Designing a nanobody against an LtfC/p132/Gp6 beta-sandwich protein

The target is an LtfC/p132/Gp6 beta-sandwich domain-containing protein, possibly just one domain of it.

Target sequence: MIGNVAIVDRINLIQGQDLAHRWDVPAGDGLPAGTTVTLYMYSHNFSETLGIWPSIDVDTSGASFFIEAEDLEPIPAGARFRVYLIYPDSPKPRLVWILGTVSRQG

Starting nanobody: QVQLVESGGGLVQAGGSLRLSCAVSGRTSSIFFMGWFRQAPGKEREFVAGIVWSDGDTYVADSAKGRFTISRDNAKNSVYLQMDSLKPEDTALYYCAAIDKSWGSRFKDERKYSYWGQGTQVTVSS

Co-folded model of the target and the binder:
Amino acid sequence: MIGNVAIVDRINLIQGQDLAHRWDVPAGDGLPAGTTVTLYMYSHNFSETLGIWPSIDVDTSGASFFIEAEDLEPIPAGARFRVYLIYPDSPKPRLVWILGTVSRQG
Amino acid sequence: QVQLVESGGGLVQAGGSLRLSCAVSGRTSSIFFMGWFRQAPGKEREFVAGIVWSDGDTYVADSAKGRFTISRDNAKNSVYLQMDSLKPEDTALYYCAAIDKSWGSRFKDERKYSYWGQGTQVTVSS
């Protein structure tokens, strides 16, 4: 694989349901200690950032998120999301790890 | 605990500029997002600008786009709001606020902010 290629995924939301999810890194060296992982949600055309959440957990195998249903209530189907990594050592590169769309079943 | 102290408010003529500062002290490693809010008399407090602490991404409310710029100085643990082309409707009490890293949220929602300064007054005369 040449360069950084983001994983394409989908976040499915159900009204009243918390989002609890973990993304695992592919095989390889894993995430260095001190890596930050942050989830961004945007309007469908990226004109507005709808929310920003840190991971609750980061280890060498991946990162986990927990977002309460109340915070997700106004996020519409068709919203876009990105998960960014910031590596701990200078120059602290910032990479898009996962990206995709939000769907809803309520 | 995190403590936030605003400074730089004052009286300025319309079309002028001011720079607000927010000095951050205490457990600064617990900060996820820093925001500026403002409240004019008789109005609800509203989001003005904010910055993601870890990567420096910035957000500015539509009413301030092109005129206000938020920035940070990691060495001084400070956040700045540069306000240019000020208008009388920018008159308000300006607050610095922070979201704790355990929360993440919709950063325009003031209920998500755990730490607040006492405010600094900005008055723009015509």

The target's site comprises strand residues T38, Y40, L50 through P54, I86 and R94, loop residues E48, T49 and P74, and helical E70 and D71. Numbering is sequential along each chain, with no antibody scheme. All structures and outcomes here are computed, not measured. Each mutant is built on and compared with the incumbent, the best design so far, and mutations are always in the nanobody.

Problem: What does K101->V in CDR3 do?

Solution: Predicted affinity holds about level, and the incumbent stays. Lysine and valine alike only graze target P54, so there seems to be little to gain or lose.

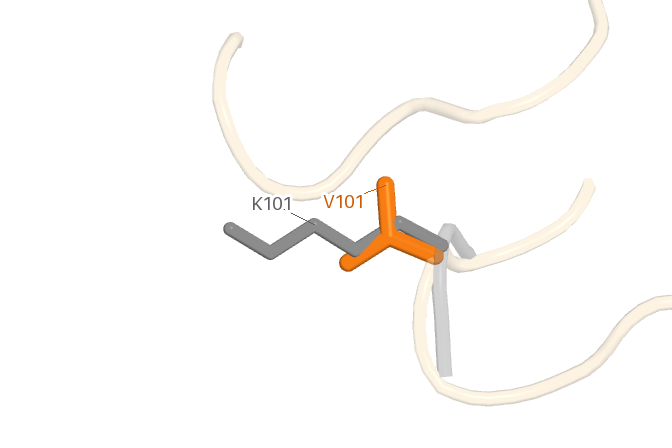
K101->V, with no target residue near enough to draw; close-ups show old side chains gray, new ones orange and target residues blue. The close-ups each come from a single predicted structure, whose polar contacts are dashed; some don't hold up in repeat predictions, and the text doesn't count them.

Problem: How does D55->I in CDR2 fare?

Solution: Predicted affinity rises sharply, making this mutant the incumbent. Aspartate hydrogen-bonded to target Y40, lay against I86 and R94, and formed a salt bridge with R94. Isoleucine gives up the polar bonds and rests on target T38 and I86, suggesting that this patch prefers a branched hydrophobic group to a charge.

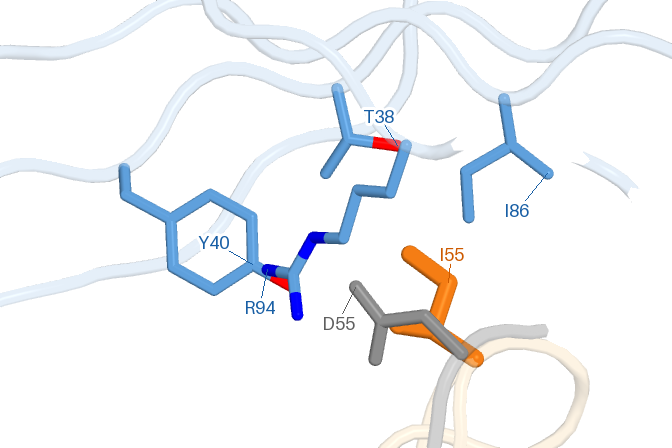
D55->I with target T38, Y40, I86 and R94.

Problem: What follows from Y59->R in CDR2 with G104->P, F107->V and K112->R in CDR3?

Solution: Predicted affinity falls steeply, with no reliable binding pose, so the set is dropped. Nanobody Y59 and F107 had covered target T49 and I52. Losing both rings may matter, but the blame cannot be apportioned.

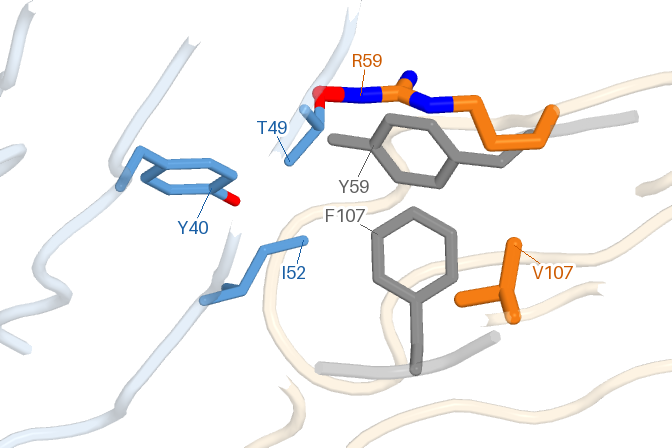
Y59->R and F107->V with target Y40, T49 and I52.

Problem: What about D57->R in CDR2?

Solution: There is a large fall in predicted affinity, and aspartate stays. It hydrogen-bonds to target Y40 and pairs with R94. Arginine loses both interactions and puts a positive charge beside R94, which probably repels it.

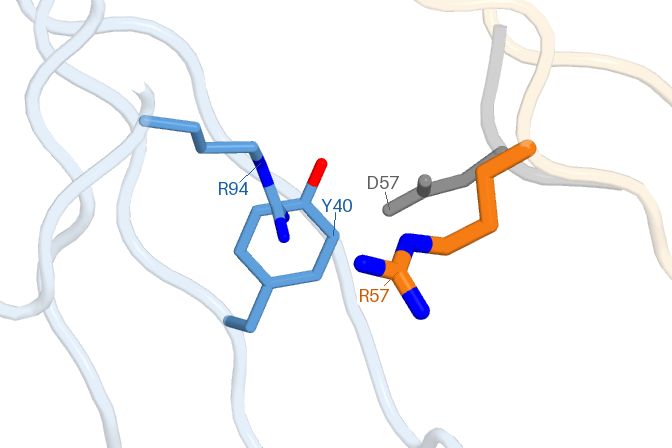
D57->R with target Y40 and R94.

Problem: How do F32->L in CDR1, I55->N, K101->M and G104->V perform together?

Solution: Predicted affinity falls a long way, no convincing pose emerges, and the incumbent stands. Nanobody F32 had lain across target T38, I52, W53 and P54, and I55 against T38 and I86. Weaker hydrophobic packing is a plausible cause, though no mutation is isolated.

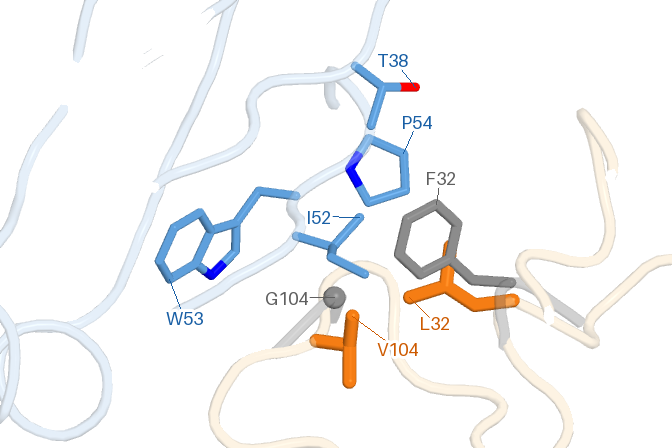
F32->L and G104->V with target T38, I52, W53 and P54.

Problem: What is the effect of Y59->Q?

Solution: Predicted affinity falls, so tyrosine is kept. Glutamine still touches target T49 and I52 and even adds a hydrogen bond to T49. That bond apparently cannot make up for a broad aromatic face.

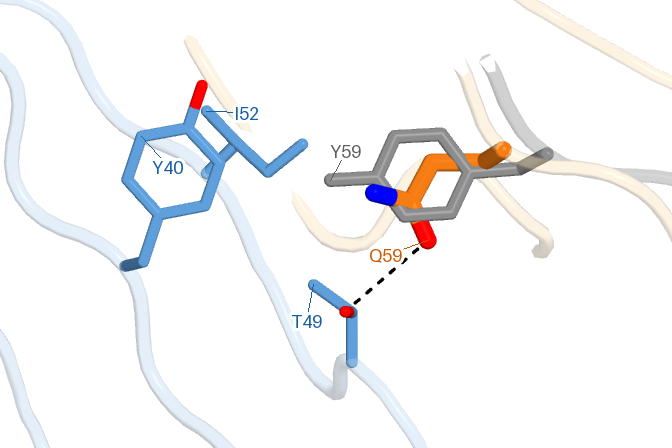
Y59->Q with target Y40, T49 and I52.

Problem: What happens with G104->L?

Solution: Predicted affinity falls heavily and the pose becomes uncertain, so glycine remains. It sits just within reach of target I52, W53, P54 and D71. A side chain may crowd that space, or the loop may need backbone angles that favor glycine.

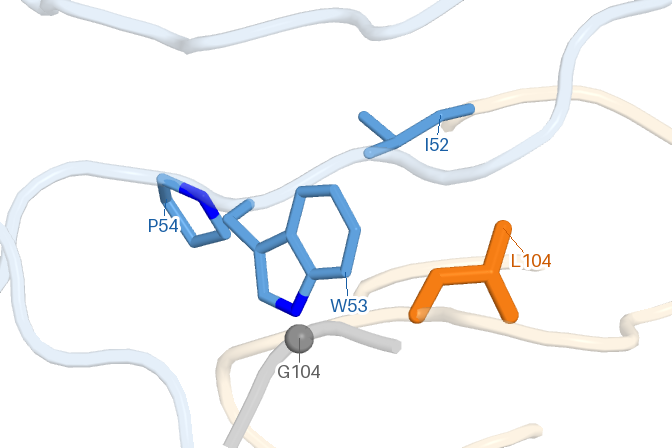
G104->L with target I52, W53 and P54.

Problem: How does F107->M compare?

Solution: The mutant is set aside after a steep fall in predicted affinity. Phenylalanine reaches target T49 and I52, methionine only T49. Nanobody R106 also stops packing against target D71, and nanobody K108 loses its salt bridge to target E48, so the ring may steady the surrounding loop.

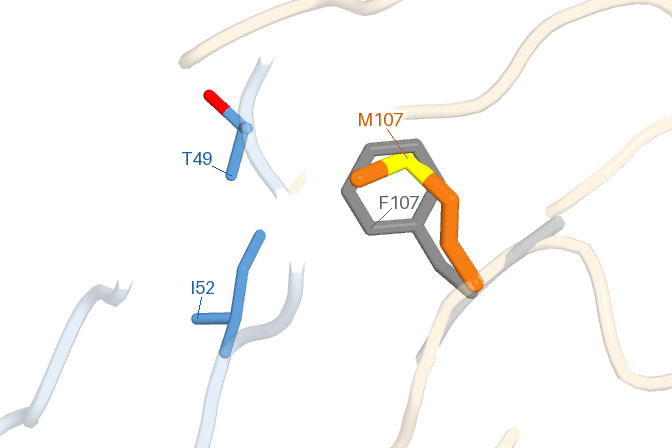
F107->M with target T49 and I52.

Problem: Where does F33->L in CDR1 lead?

Solution: Predicted affinity falls, and the incumbent is unchanged. Both side chains merely brush target I52, so the contacts do not explain the loss.

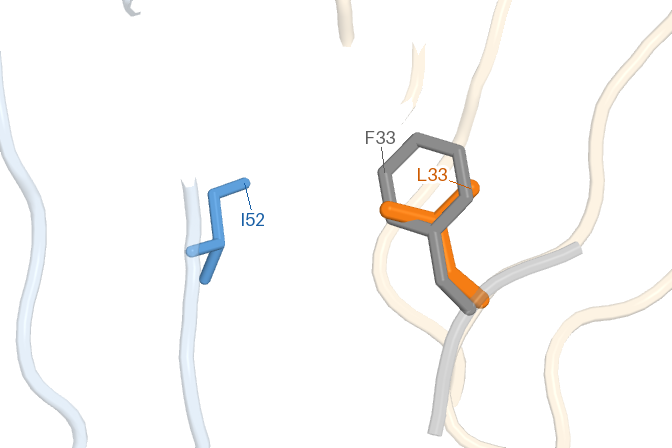
F33->L with target I52.

Problem: What comes of F32->Y?

Solution: Predicted affinity falls sharply, no dependable pose is found, and phenylalanine stays. Tyrosine adds only a hydroxyl, but the largely nonpolar surface of target T38, I52, W53 and P54 may offer it neither room nor a partner.

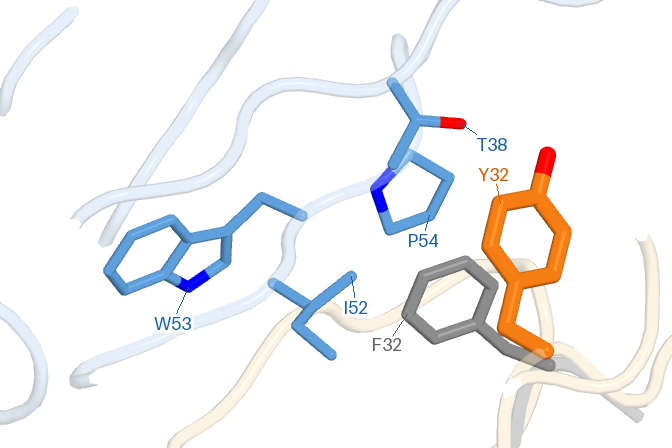
F32->Y with target T38, I52, W53 and P54.

Problem: What does S105->G in CDR3 do?

Solution: Predicted affinity rises, and this mutant takes over as incumbent. Serine's hydrogen bond to target D71 disappears, while the backbone-to-backbone bond with target I52 survives. Nanobody K112 now packs against D71, perhaps because the smaller residue lets the loop settle closer.

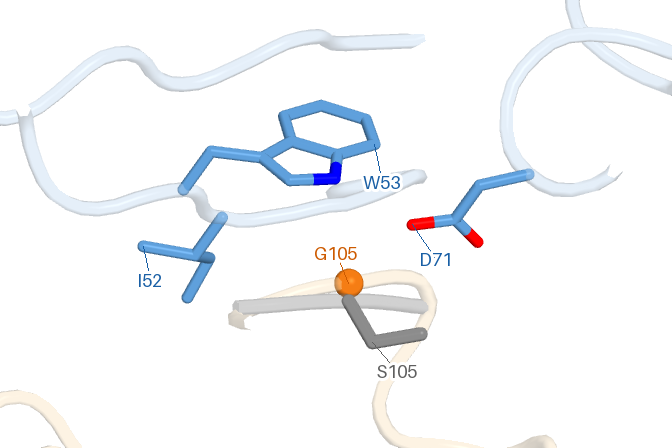
S105->G with target I52, W53 and D71.

Problem: How does F33->I fare with W103->G, R106->P and D109->L in CDR3?

Solution: Predicted affinity rises, and all four are carried forward. Nanobody I33 packs against target I52, which phenylalanine only skimmed. Position 103 stays marginal, and 109 makes no lasting target contact. Proline at 106 still rests on target D71 but gives up arginine's hydrogen bond and salt bridge there, along with its contact with P74. Meanwhile nanobody R111 gains packing on target E70 and a salt bridge to D71. This mutant alone cannot show which mutation helps.

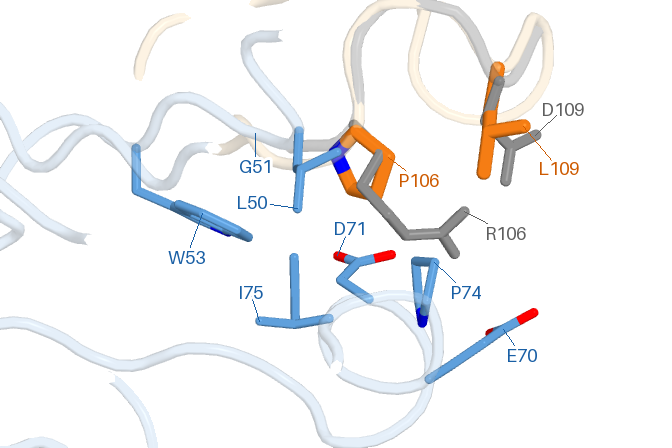
R106->P and D109->L with target L50, G51, W53, E70, D71, P74 and I75.

Problem: What about F32->Q?

Solution: Predicted affinity falls far, without a trustworthy pose, and the mutation is discarded. A polar amide is presumably a poor substitute for the ring spanning target T38, I52, W53 and P54.

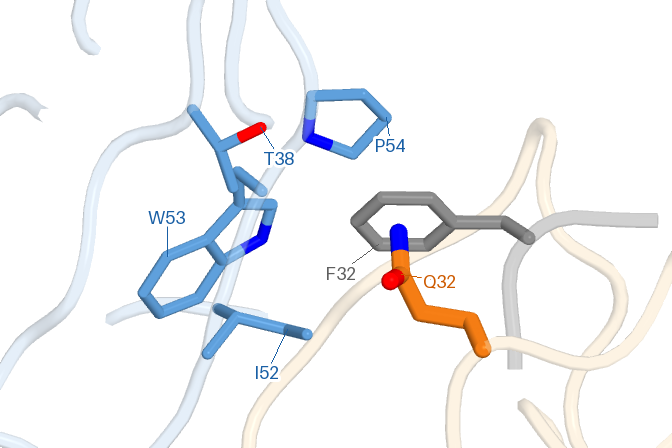
F32->Q with target T38, I52, W53 and P54.

Problem: What happens on reverting P106->R?

Solution: Predicted affinity falls, so proline is retained. Arginine touches target P74 as well as D71, but nanobody R111 loses its packing on E70 and its bridge to D71, and K112 its packing on D71. Proline thus contributes in this background, possibly by shaping the loop for those basic residues.

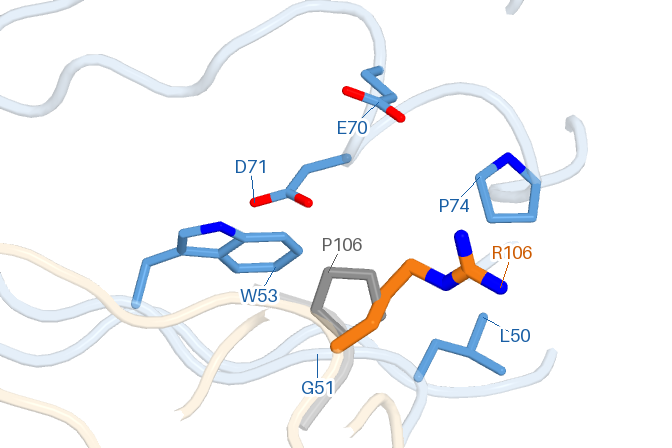
P106->R with target L50, G51, W53, E70, D71 and P74.

Problem: How does K112->R perform alone?

Solution: Lysine stays, because predicted affinity falls. Either residue packs against target D71 and forms a salt bridge with it, leaving no evident reason for the difference.

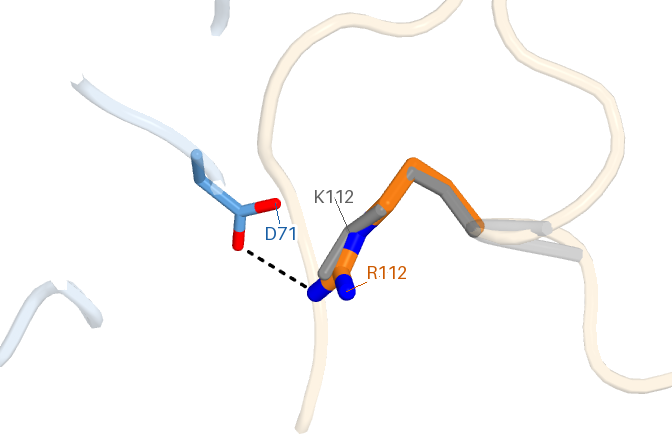
K112->R with target D71.

Problem: What results from F32->Y, G104->N, G105->L and R111->Q?

Solution: Predicted affinity falls sharply, and none is kept. The nanobody shifts: its residue 105 trades the backbone bond with target I52 for one with L50, and its N104 also bonds to the L50 backbone. Nanobody Y32 retains only target I52, I55 leaves T38 and I86, and Q111 loses arginine's bridges to E70 and D71. New contacts with target Y40 apparently do not compensate. F32->Y was damaging alone, but the other mutations may share the blame.

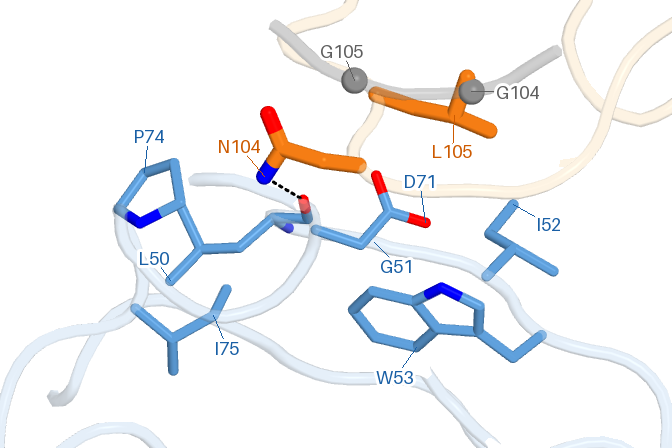
G104->N and G105->L, with the old nanobody overlaid on the new pose, beside target L50 through W53, D71, P74 and I75.

Problem: What does I33->R do?

Solution: Isoleucine is kept, as predicted affinity falls steeply and no pose is credible. Arginine would bring a long, charged side chain to hydrophobic target I52, a likely mismatch.

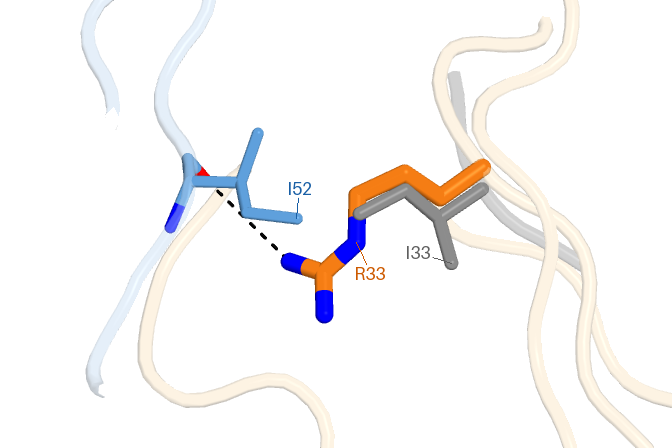
I33->R with target I52.

The best design overall carries F33->I, D55->I, W103->G, S105->G, R106->P and D109->L. Its modelled interface is confident, and its predicted affinity is far above that of the starting nanobody.

Final nanobody: QVQLVESGGGLVQAGGSLRLSCAVSGRTSSIFIMGWFRQAPGKEREFVAGIVWSIGDTYVADSAKGRFTISRDNAKNSVYLQMDSLKPEDTALYYCAAIDKSGGGPFKLERKYSYWGQGTQVTVSS

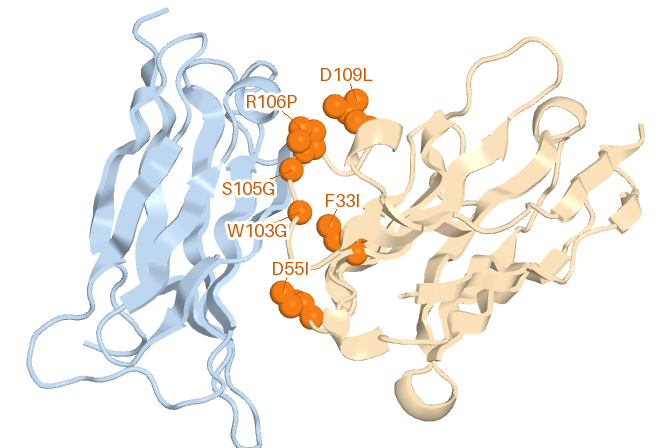
The final complex, target pale blue and nanobody pale orange, with side chains that differ from the start as orange spheres.

The predictions favor a hydrophobic center around target I52, covered by nanobody F32, Y59 and F107, with I33 alongside and I55 on target T38 and I86. They favor glycine at nanobody 104 and 105, the latter bonding to the target I52 backbone, and proline at 106. Around this center the charges are complementary: nanobody D57 meets target R94, K108 meets E48, R111 meets E70 and D71, and K112 meets D71.

They disfavor replacing the aromatic residues at nanobody 32, 59 and 107, adding bulk at 104, or placing arginine at 33 or 57. Even similar residues, such as tyrosine at 32 or arginine at 112, lower predicted affinity, and an extra polar bond is no assurance of a gain.